The target was an unannotated protein from Patulibacter.

Target sequence: MPLARSTLSLVKTGVRPREFELREDGRALGSLRLGPGRAPAEATVGHRSWTLTPGACRSSVDALAADGGVGAALRAGHITLAGDRRPFATWRRNRTVGACAELAADGSTATLRIRRRTAPGLDVSIDGDLLERELLVLLAGYDLLR

Starting minibinder sequence: MKIENGILYLPLEYKEGGKKEKETWLFDAEDAEEELKALLRWVEEADNPEEVKQAKKEIKKALKELRKLKKQ

The two are predicted to dock like this:
Amino acid sequence: MPLARSTLSLVKTGVRPREFELREDGRALGSLRLGPGRAPAEATVGHRSWTLTPGACRSSVDALAADGGVGAALRAGHITLAGDRRPFATWRRNRTVGACAELAADGSTATLRIRRRTAPGLDVSIDGDLLERELLVLLAGYDLLR
Amino acid sequence: MKIENGILYLPLEYKEGGKKEKETWLFDAEDAEEELKALLRWVEEADNPEEVKQAKKEIKKALKELRKLKKQ
């Protein structure tokens, strides 16, 4: 049996600030609002929200929940989720003009693949069941679009 | 590059995995400088710099031209 596949997108919906909407099958699931330069970004999925804060390295970002706890973090090509210091997933980026990226969850066959659009935004496919997939797409969006 | 009706059009040529790509990238003119800076930052860290060399030059040229237009 093939793994279940989901297709999502980040579609630019605003300028000043740059804003993207997370969609699945035309339905809005959430949003990503980018601040200028290295300013924090705002990510939302339903009623949940996070502030995406860049770390010391260019490729580091923390997703901080409203209570200040870390909901997810990307560091040195690894993703961790709240409450677990063990790596949840490996994050690889193929730095090209089109910008492709892949997330592979540790201990599972679930994968997330991303390609940048030629109009700003991302096309995303997910094979398998991926925990916190919407948050992970928004985190990846921050890393790839900022 | 060309700006018409609020859209910046930037033709880019590059390779991805050895395959040639010729694509026109589109940006909202209102925040094109910010979008081009983000794209340049991304391209400057390319896994294969030779594949993106020309595109990088065109992005830098577009940023320079855009900044000139904004000063007028």

All structures and binding effects described here were predicted by computation, and none was measured in an experiment.

The first trial made the changes E30K, E45I and A46G, and the variant scored below the starting design. The binder's Glu45, in its first helix, had formed salt bridges with the target's Arg58 and Arg95, while its loop residue Glu30 had rested against target Val15 and Arg16. None of the new residues kept a steady contact, and the binder shifted. Removing acids beside arginines was a plausible cause, although the flexibility of glycine may also have mattered.

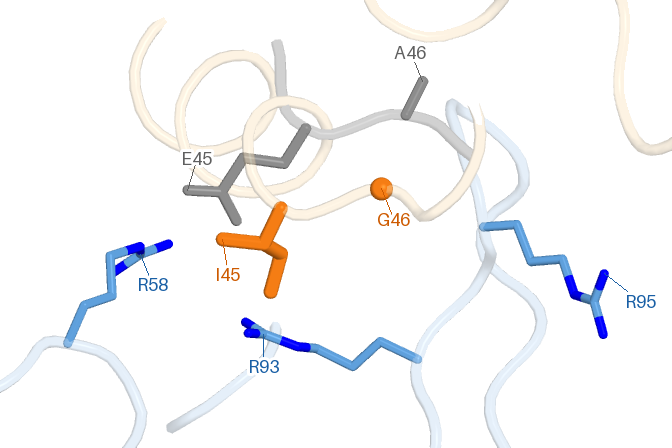
E45I and A46G near target Arg58, Arg93 and Arg95, with old side chains gray, new ones orange and target residues blue. Throughout, dashed lines are the polar contacts of just the one model drawn; only those that persist from model to model count as bonds in the text.

Trial 2 combined Y14R and L26I and was predicted to be neutral, so the starting design remained the running best. On the binder's second strand, Arg14 lay against target Val97 as tyrosine had. On the third, Ile26 kept the main-chain hydrogen bond to target Thr118, which needs no particular side chain, and also touched Ala119. Gains and losses elsewhere appeared to cancel.

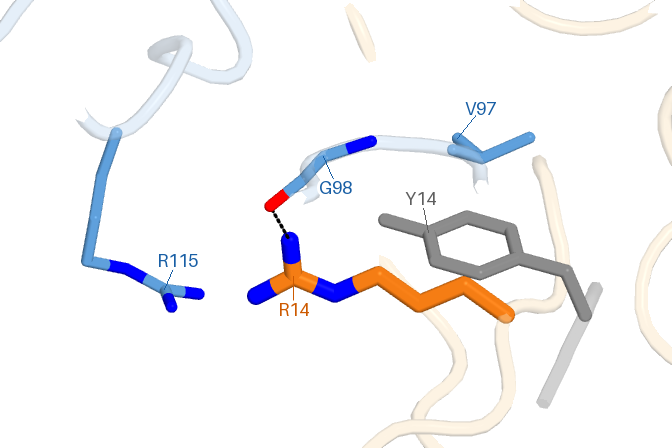
Y14R with target Val97, Gly98 and Arg115.

In trial 3, L12A, L26N and E34Q were together predicted to weaken binding. The binder's Leu12 and Glu34 had only grazed the target, but its Leu26 had paired backbones with target Thr118. The variant sat in a different orientation, with Asn26 making a backbone hydrogen bond to target Lys12 instead. Shrinking hydrophobic strand residues may have unsettled the sheet that presented this edge.

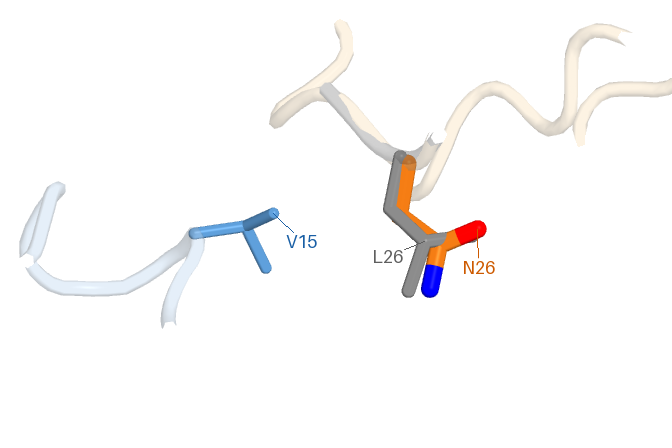
L26N near target Val15, with the old binder laid onto the new pose.

Trial 4 introduced D28N, E35R and R41F, a set predicted to be severely damaging. The binder's Asp28 and Glu35 had formed salt bridges with target Lys12, Glu35 also pairing with Arg18, and the binder's Arg41 had hydrogen-bonded to the backbone of target Arg146. The variant could not be placed reliably. Arginine at position 35 would have faced positive charges, making repulsion a reasonable suspect.

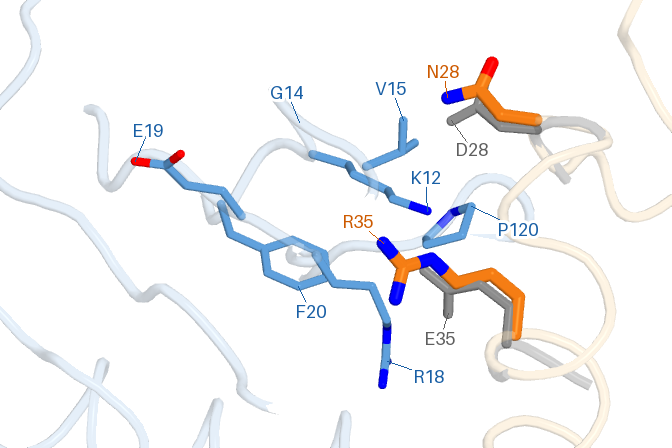
E35R and D28N laid onto the earlier pose, near target Lys12, Val15, Arg18 and Pro120.

E23D and E35K, in trial 5, scored far below the running best. The binder's Glu23 had leaned on target Thr118, and its Glu35 had sat among target Lys12, Arg18 and Pro120. No dependable complex emerged to show new contacts. Since E23D preserved charge, the reversal at position 35 seemed the likelier cause.

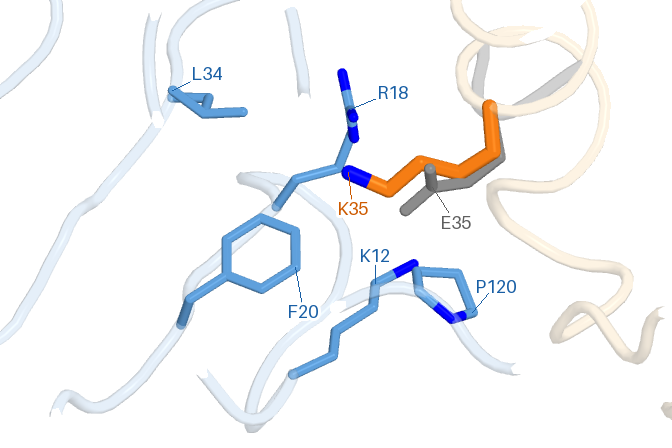
E35K laid onto the earlier pose, near target Lys12, Arg18, Phe20 and Pro120.

Trial 6 brought together D28L, E34G and E45R and was predicted to destabilize the complex greatly. The binder lost the acid that had paired with target Lys12 from position 28, and position 45 became positive where it had faced target Arg58 and Arg95. Glycine could also have weakened the first helix. With the variant's placement uncertain, these explanations remained inferences.

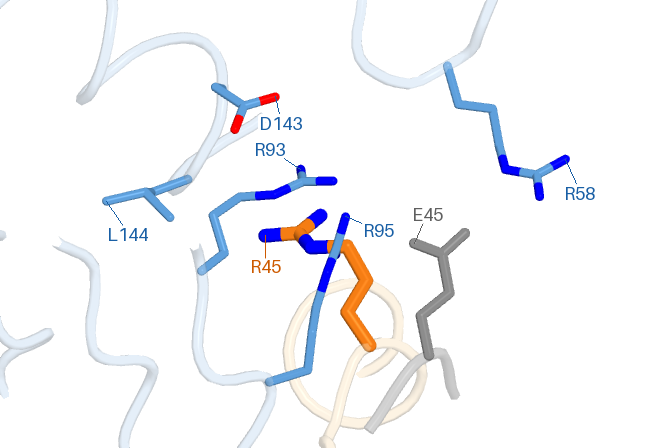
E45R laid onto the earlier pose, near target Arg58, Arg93 and Arg95.

Trial 7 tested E23K alone, and it was predicted to be beneficial. On the binder's third strand, lysine rested against target Thr118 just as glutamate had, and the only gain was distant packing between binder Glu45 and target Arg58. The contacts did not readily explain the improvement. E23K was carried forward in the new running best.

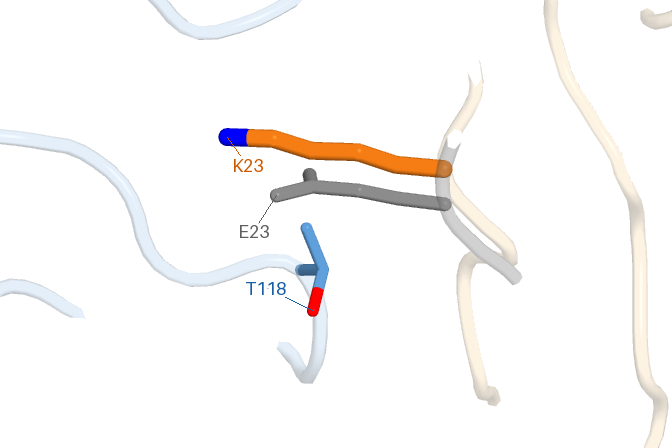
E23K beside target Thr118.

The single change of trial 8, W25F, was predicted to be tolerated, with no advantage, and was not kept. The smaller ring on the binder's third strand still covered target Val97 and Thr118, although it no longer reached Gly98. Phenylalanine apparently supplied enough hydrophobic surface for this patch.

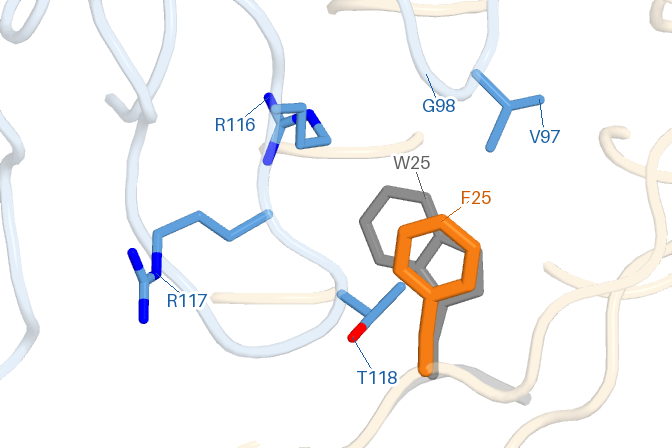
W25F with target Val97, Gly98, Arg116, Arg117 and Thr118.

Trial 9 applied E16P, E45Q and D47S, which were predicted to be deleterious. On the binder's second strand, Pro16 gave up the salt bridge to target Arg115 and the contact with Thr96. Binder Gln45 hydrogen-bonded to target Arg93 but could not form salt bridges with Arg58 and Arg95, and Ser47, in the following loop, lost the hydrogen bonding to that same Arg95. Each change removed an acid from a basic surface, so any could have contributed.

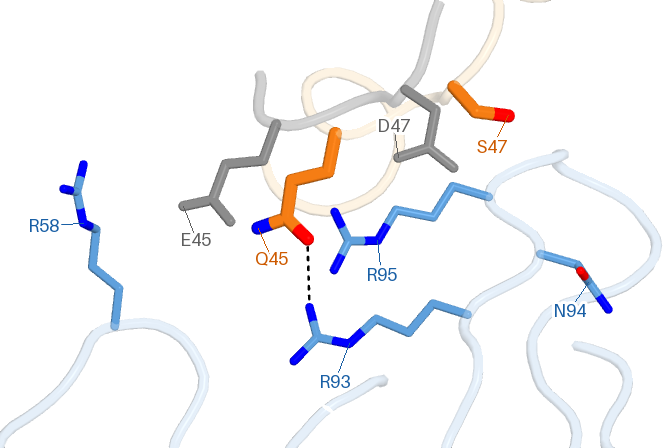
E45Q and D47S with target Arg58, Arg93, Asn94 and Arg95.

With T24I and E45D, trial 10 scored above the running best, and both changes were retained. The binder's shorter Asp45 kept the salt bridge to target Arg58 and lay against Arg95, with which glutamate had been ion-paired. Binder position 24 only brushed target Thr118 before and after. Isoleucine suits a β-strand, but so does threonine, and the contacts left the source of the gain unclear.

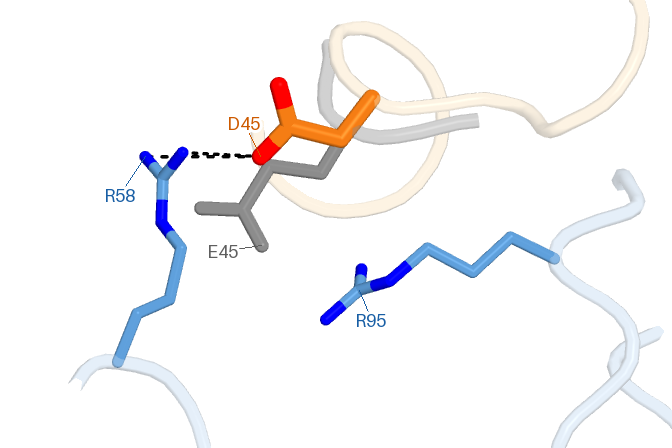
E45D with target Arg58 and Arg95.

Trial 11 paired E16K with the reversion D45E and was predicted to weaken binding. The binder's Lys16 still touched target Thr96 and hydrogen-bonded to the backbone of Gly98, but the salt bridge to Arg115 was gone. Binder Glu45 stayed paired with target Arg58. The charge reversal offered a ready explanation, though undoing part of the previous trial might also have had a cost.

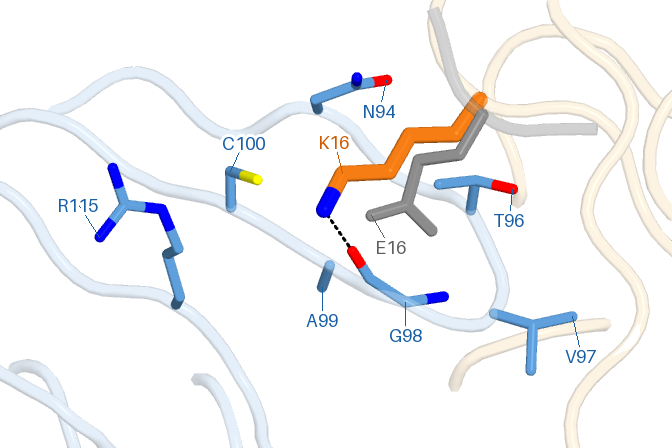
E16K with target Thr96, Gly98, Ala99 and Arg115.

In trial 12, E16V and E35K were predicted to be strongly deleterious. Valine could not reproduce the side-chain bonds that binder Glu16 had made to target Thr96 and Arg115, and lysine again replaced the acid beside target Lys12 and Arg18. No trustworthy binding arrangement was found, perhaps because separate parts of the interface were disturbed at once.

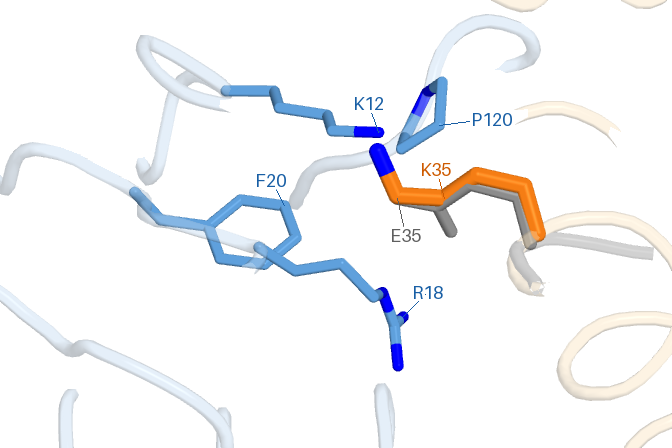
E35K superposed on the earlier pose, with target Lys12, Arg18, Phe20 and Pro120.

Trial 13, comprising D28S and D47Y, scored far below the running best. The binder's Asp28 had packed against target Val15, whereas serine hardly reached it or Lys12. Binder Tyr47 preserved the main-chain hydrogen bond to target Arg95 but lost the aspartate's additional hydrogen bonding and packing there. Reduced attraction to the positively charged target may have compounded these modest local losses.

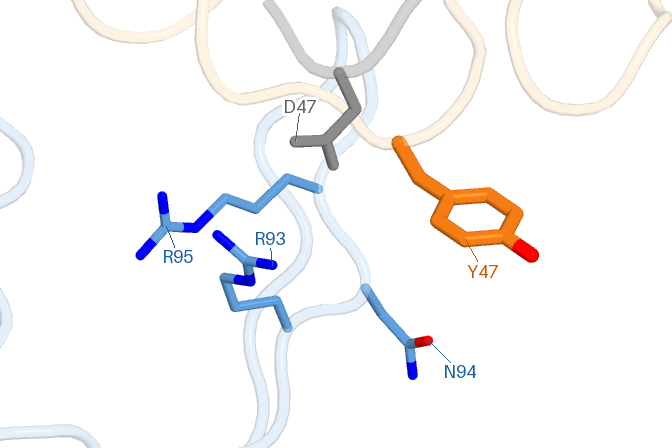
D47Y with target Arg93, Asn94 and Arg95.

Trial 14 combined W25F, W42V and D47E and was predicted to strengthen binding. In the binder's first helix, Trp42 had touched target Arg93, Arg95, Thr96, Ala99, Arg116 and Leu144, of which valine retained only Leu144. The binder's longer Glu47, however, formed a salt bridge with target Arg92, and its main-chain hydrogen bond moved from Arg95 to Asn94. Binder Phe25 kept the tryptophan's partners, while binder Lys15 and Glu16 gained hydrogen bonds to target Thr96 and Ala99, respectively.

Removing the bulky Trp42 may have let the neighboring loop and strand settle differently. W25F had been neutral alone, which pointed toward the other two changes without separating them. All three entered the running best.

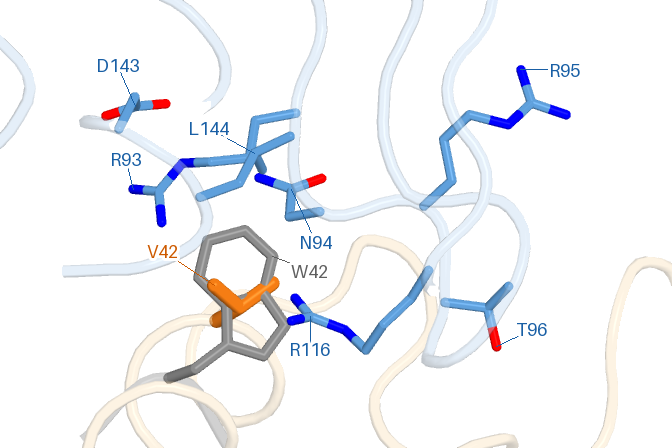
W42V with target Arg93, Arg95, Thr96, Arg116 and Leu144.

E16Q and D31M followed in trial 15 and were predicted to be highly damaging. The binder's Gln16 still lay on target Thr96 but lost its interactions with Ala99 and Arg115. In the loop before the first helix, binder Met31 touched target Val15 and Arg18 but lacked the aspartate's salt bridge to Lys12. Because glutamine nearly matches glutamate in size, and methionine still packed, lost charge seemed the best explanation.

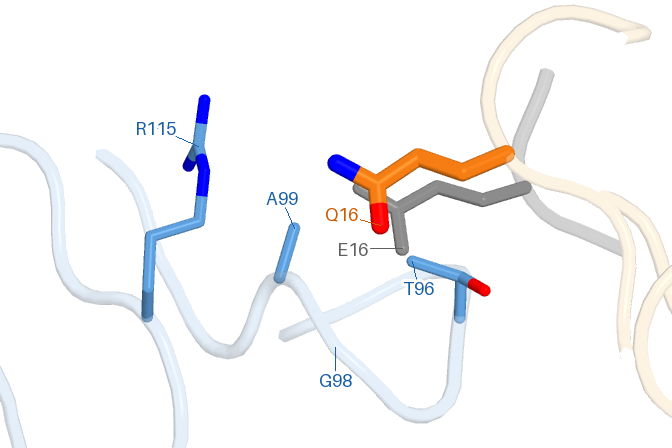
E16Q with target Thr96, Gly98, Ala99 and Arg115.

Trial 16 isolated E35Q, which was predicted to be neutral and was not adopted. The binder's Gln35 still touched target Lys12 but formed no salt bridge with it or with Arg18. The neighboring binder Glu34 paired with Arg18 instead, possibly compensating. An acid at position 35 was therefore dispensable here, suggesting that any harm from the earlier lysine and arginine came from adding positive charge.

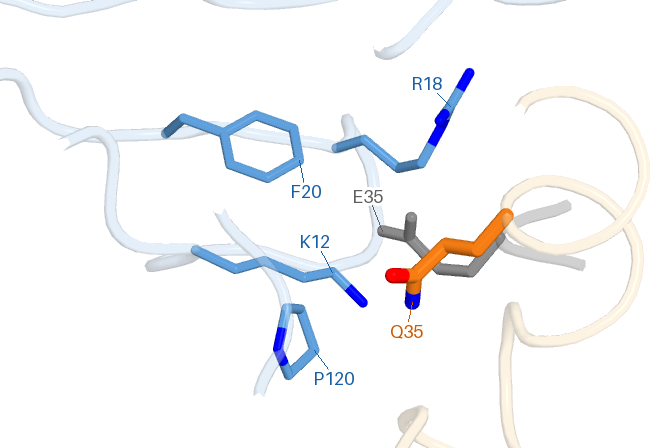
E35Q with target Lys12, Arg18, Phe20 and Pro120.

Trial 17 introduced L26Y, E34W and A46L, and the result scored far below the running best. The binder's Tyr26 kept its backbone bond to target Thr118 and added packing there and on Ala119. Binder position 34 left target Arg18 for Leu145 and Arg146, while binder Leu46 found no lasting partner. The binder shifted, losing its hydrogen bonds from Lys15 to target Thr96 and from Glu16 to target Ala99. The larger residues may have made new contacts at the expense of overall fit.

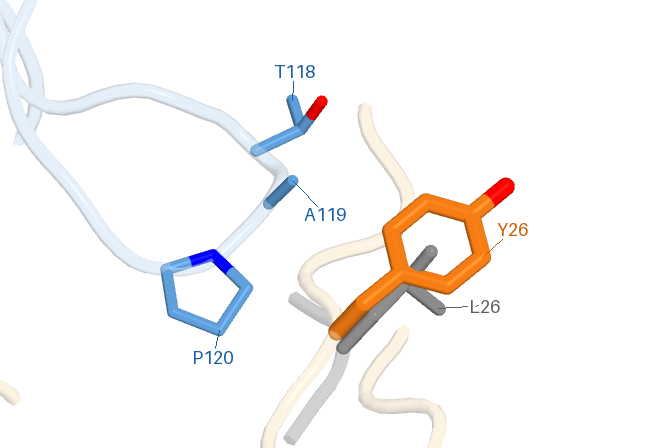
L26Y with target Thr118, Ala119 and Pro120.

In trial 18, E16D and A55Q were predicted to destabilize the complex markedly. Although still acidic, the binder's Asp16 held none of the glutamate's contacts with target Thr96, Ala99 and Arg115. In the second helix, binder Gln55 lost the alanine's slight contact with target Val97. The binder moved, and its Phe25 also came away from Val97. Aspartate may have been too short, or glutamine too large for its site.

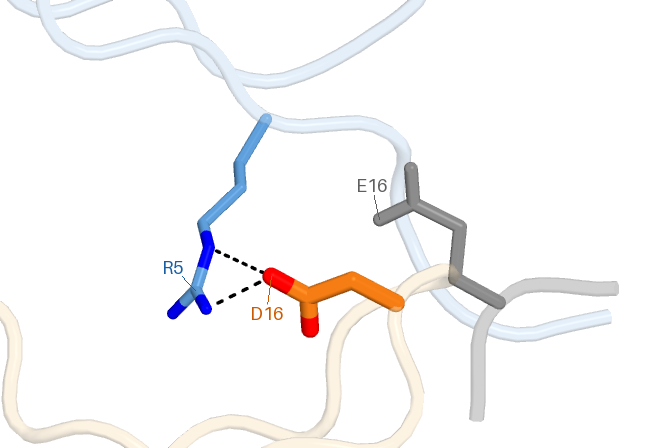
E16D with target Arg5, the old binder laid onto the new pose.

Trial 19 made the changes D31G and A38W and was predicted to weaken binding sharply. The binder's Asp31 had paired with target Lys12 and rested on Val15, while its Ala38 had sat at the fringe of target Arg18, Leu145 and Arg146. The variant had no convincing position on the target. Loss of the salt bridge and crowding by tryptophan were both plausible causes.

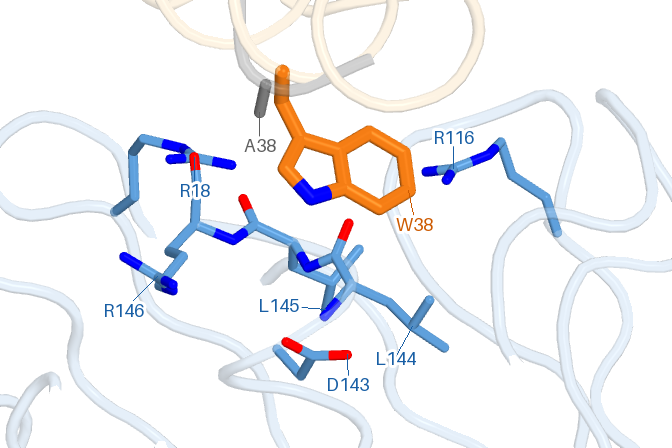
A38W laid onto the earlier pose, near target Arg18, Arg116, Leu145 and Arg146.

The best design overall was that of trial 14, which carried E23K, T24I, W25F, W42V, E45D and D47E. It scored far above the starting design, and its interface was predicted with confidence.

Final sequence: MKIENGILYLPLEYKEGGKKEKKIFLFDAEDAEEELKALLRVVEDAENPEEVKQAKKEIKKALKELRKLKKQ

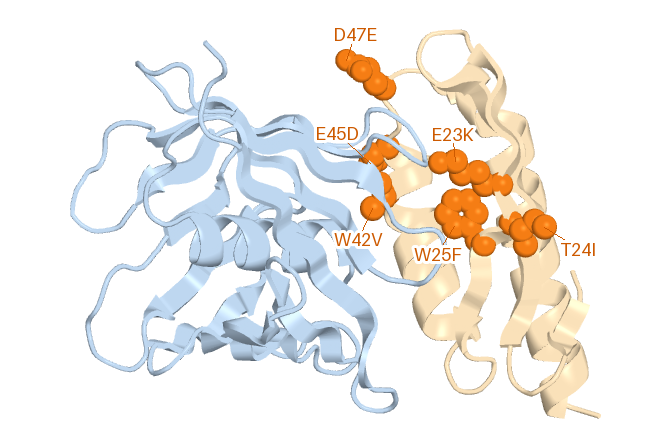
The whole final complex, with the target pale blue, the binder pale orange and side chains that differ from the start as orange spheres.

Taken together, the predictions favored a binder that met this target's lysine and arginines with well-placed acids. These were binder Glu16 against target Arg115, Asp28 and Asp31 against target Lys12, Asp45 against target Arg58 and Arg93, and Glu47 against target Arg92. Every variant that replaced Glu16 scored lower, even with aspartate, although each also carried other changes. Binder position 35, beside target Lys12 and Arg18, accepted either glutamate or glutamine.

Between these charged sites, the favored designs kept an aromatic ring at binder position 25 over target Val97 and Thr118, and a backbone hydrogen bond from position 26 to Thr118. A small hydrophobic residue at position 42 sufficed against target Leu144, at least alongside binder Glu47. The predictions disfavored combinations that put positive charge at binder positions 16, 35 or 45, removed several interface acids, or added bulky rings at positions 34, 38 or 47. The preference for acid was nonetheless local, since lysine at binder position 23 was predicted to be advantageous.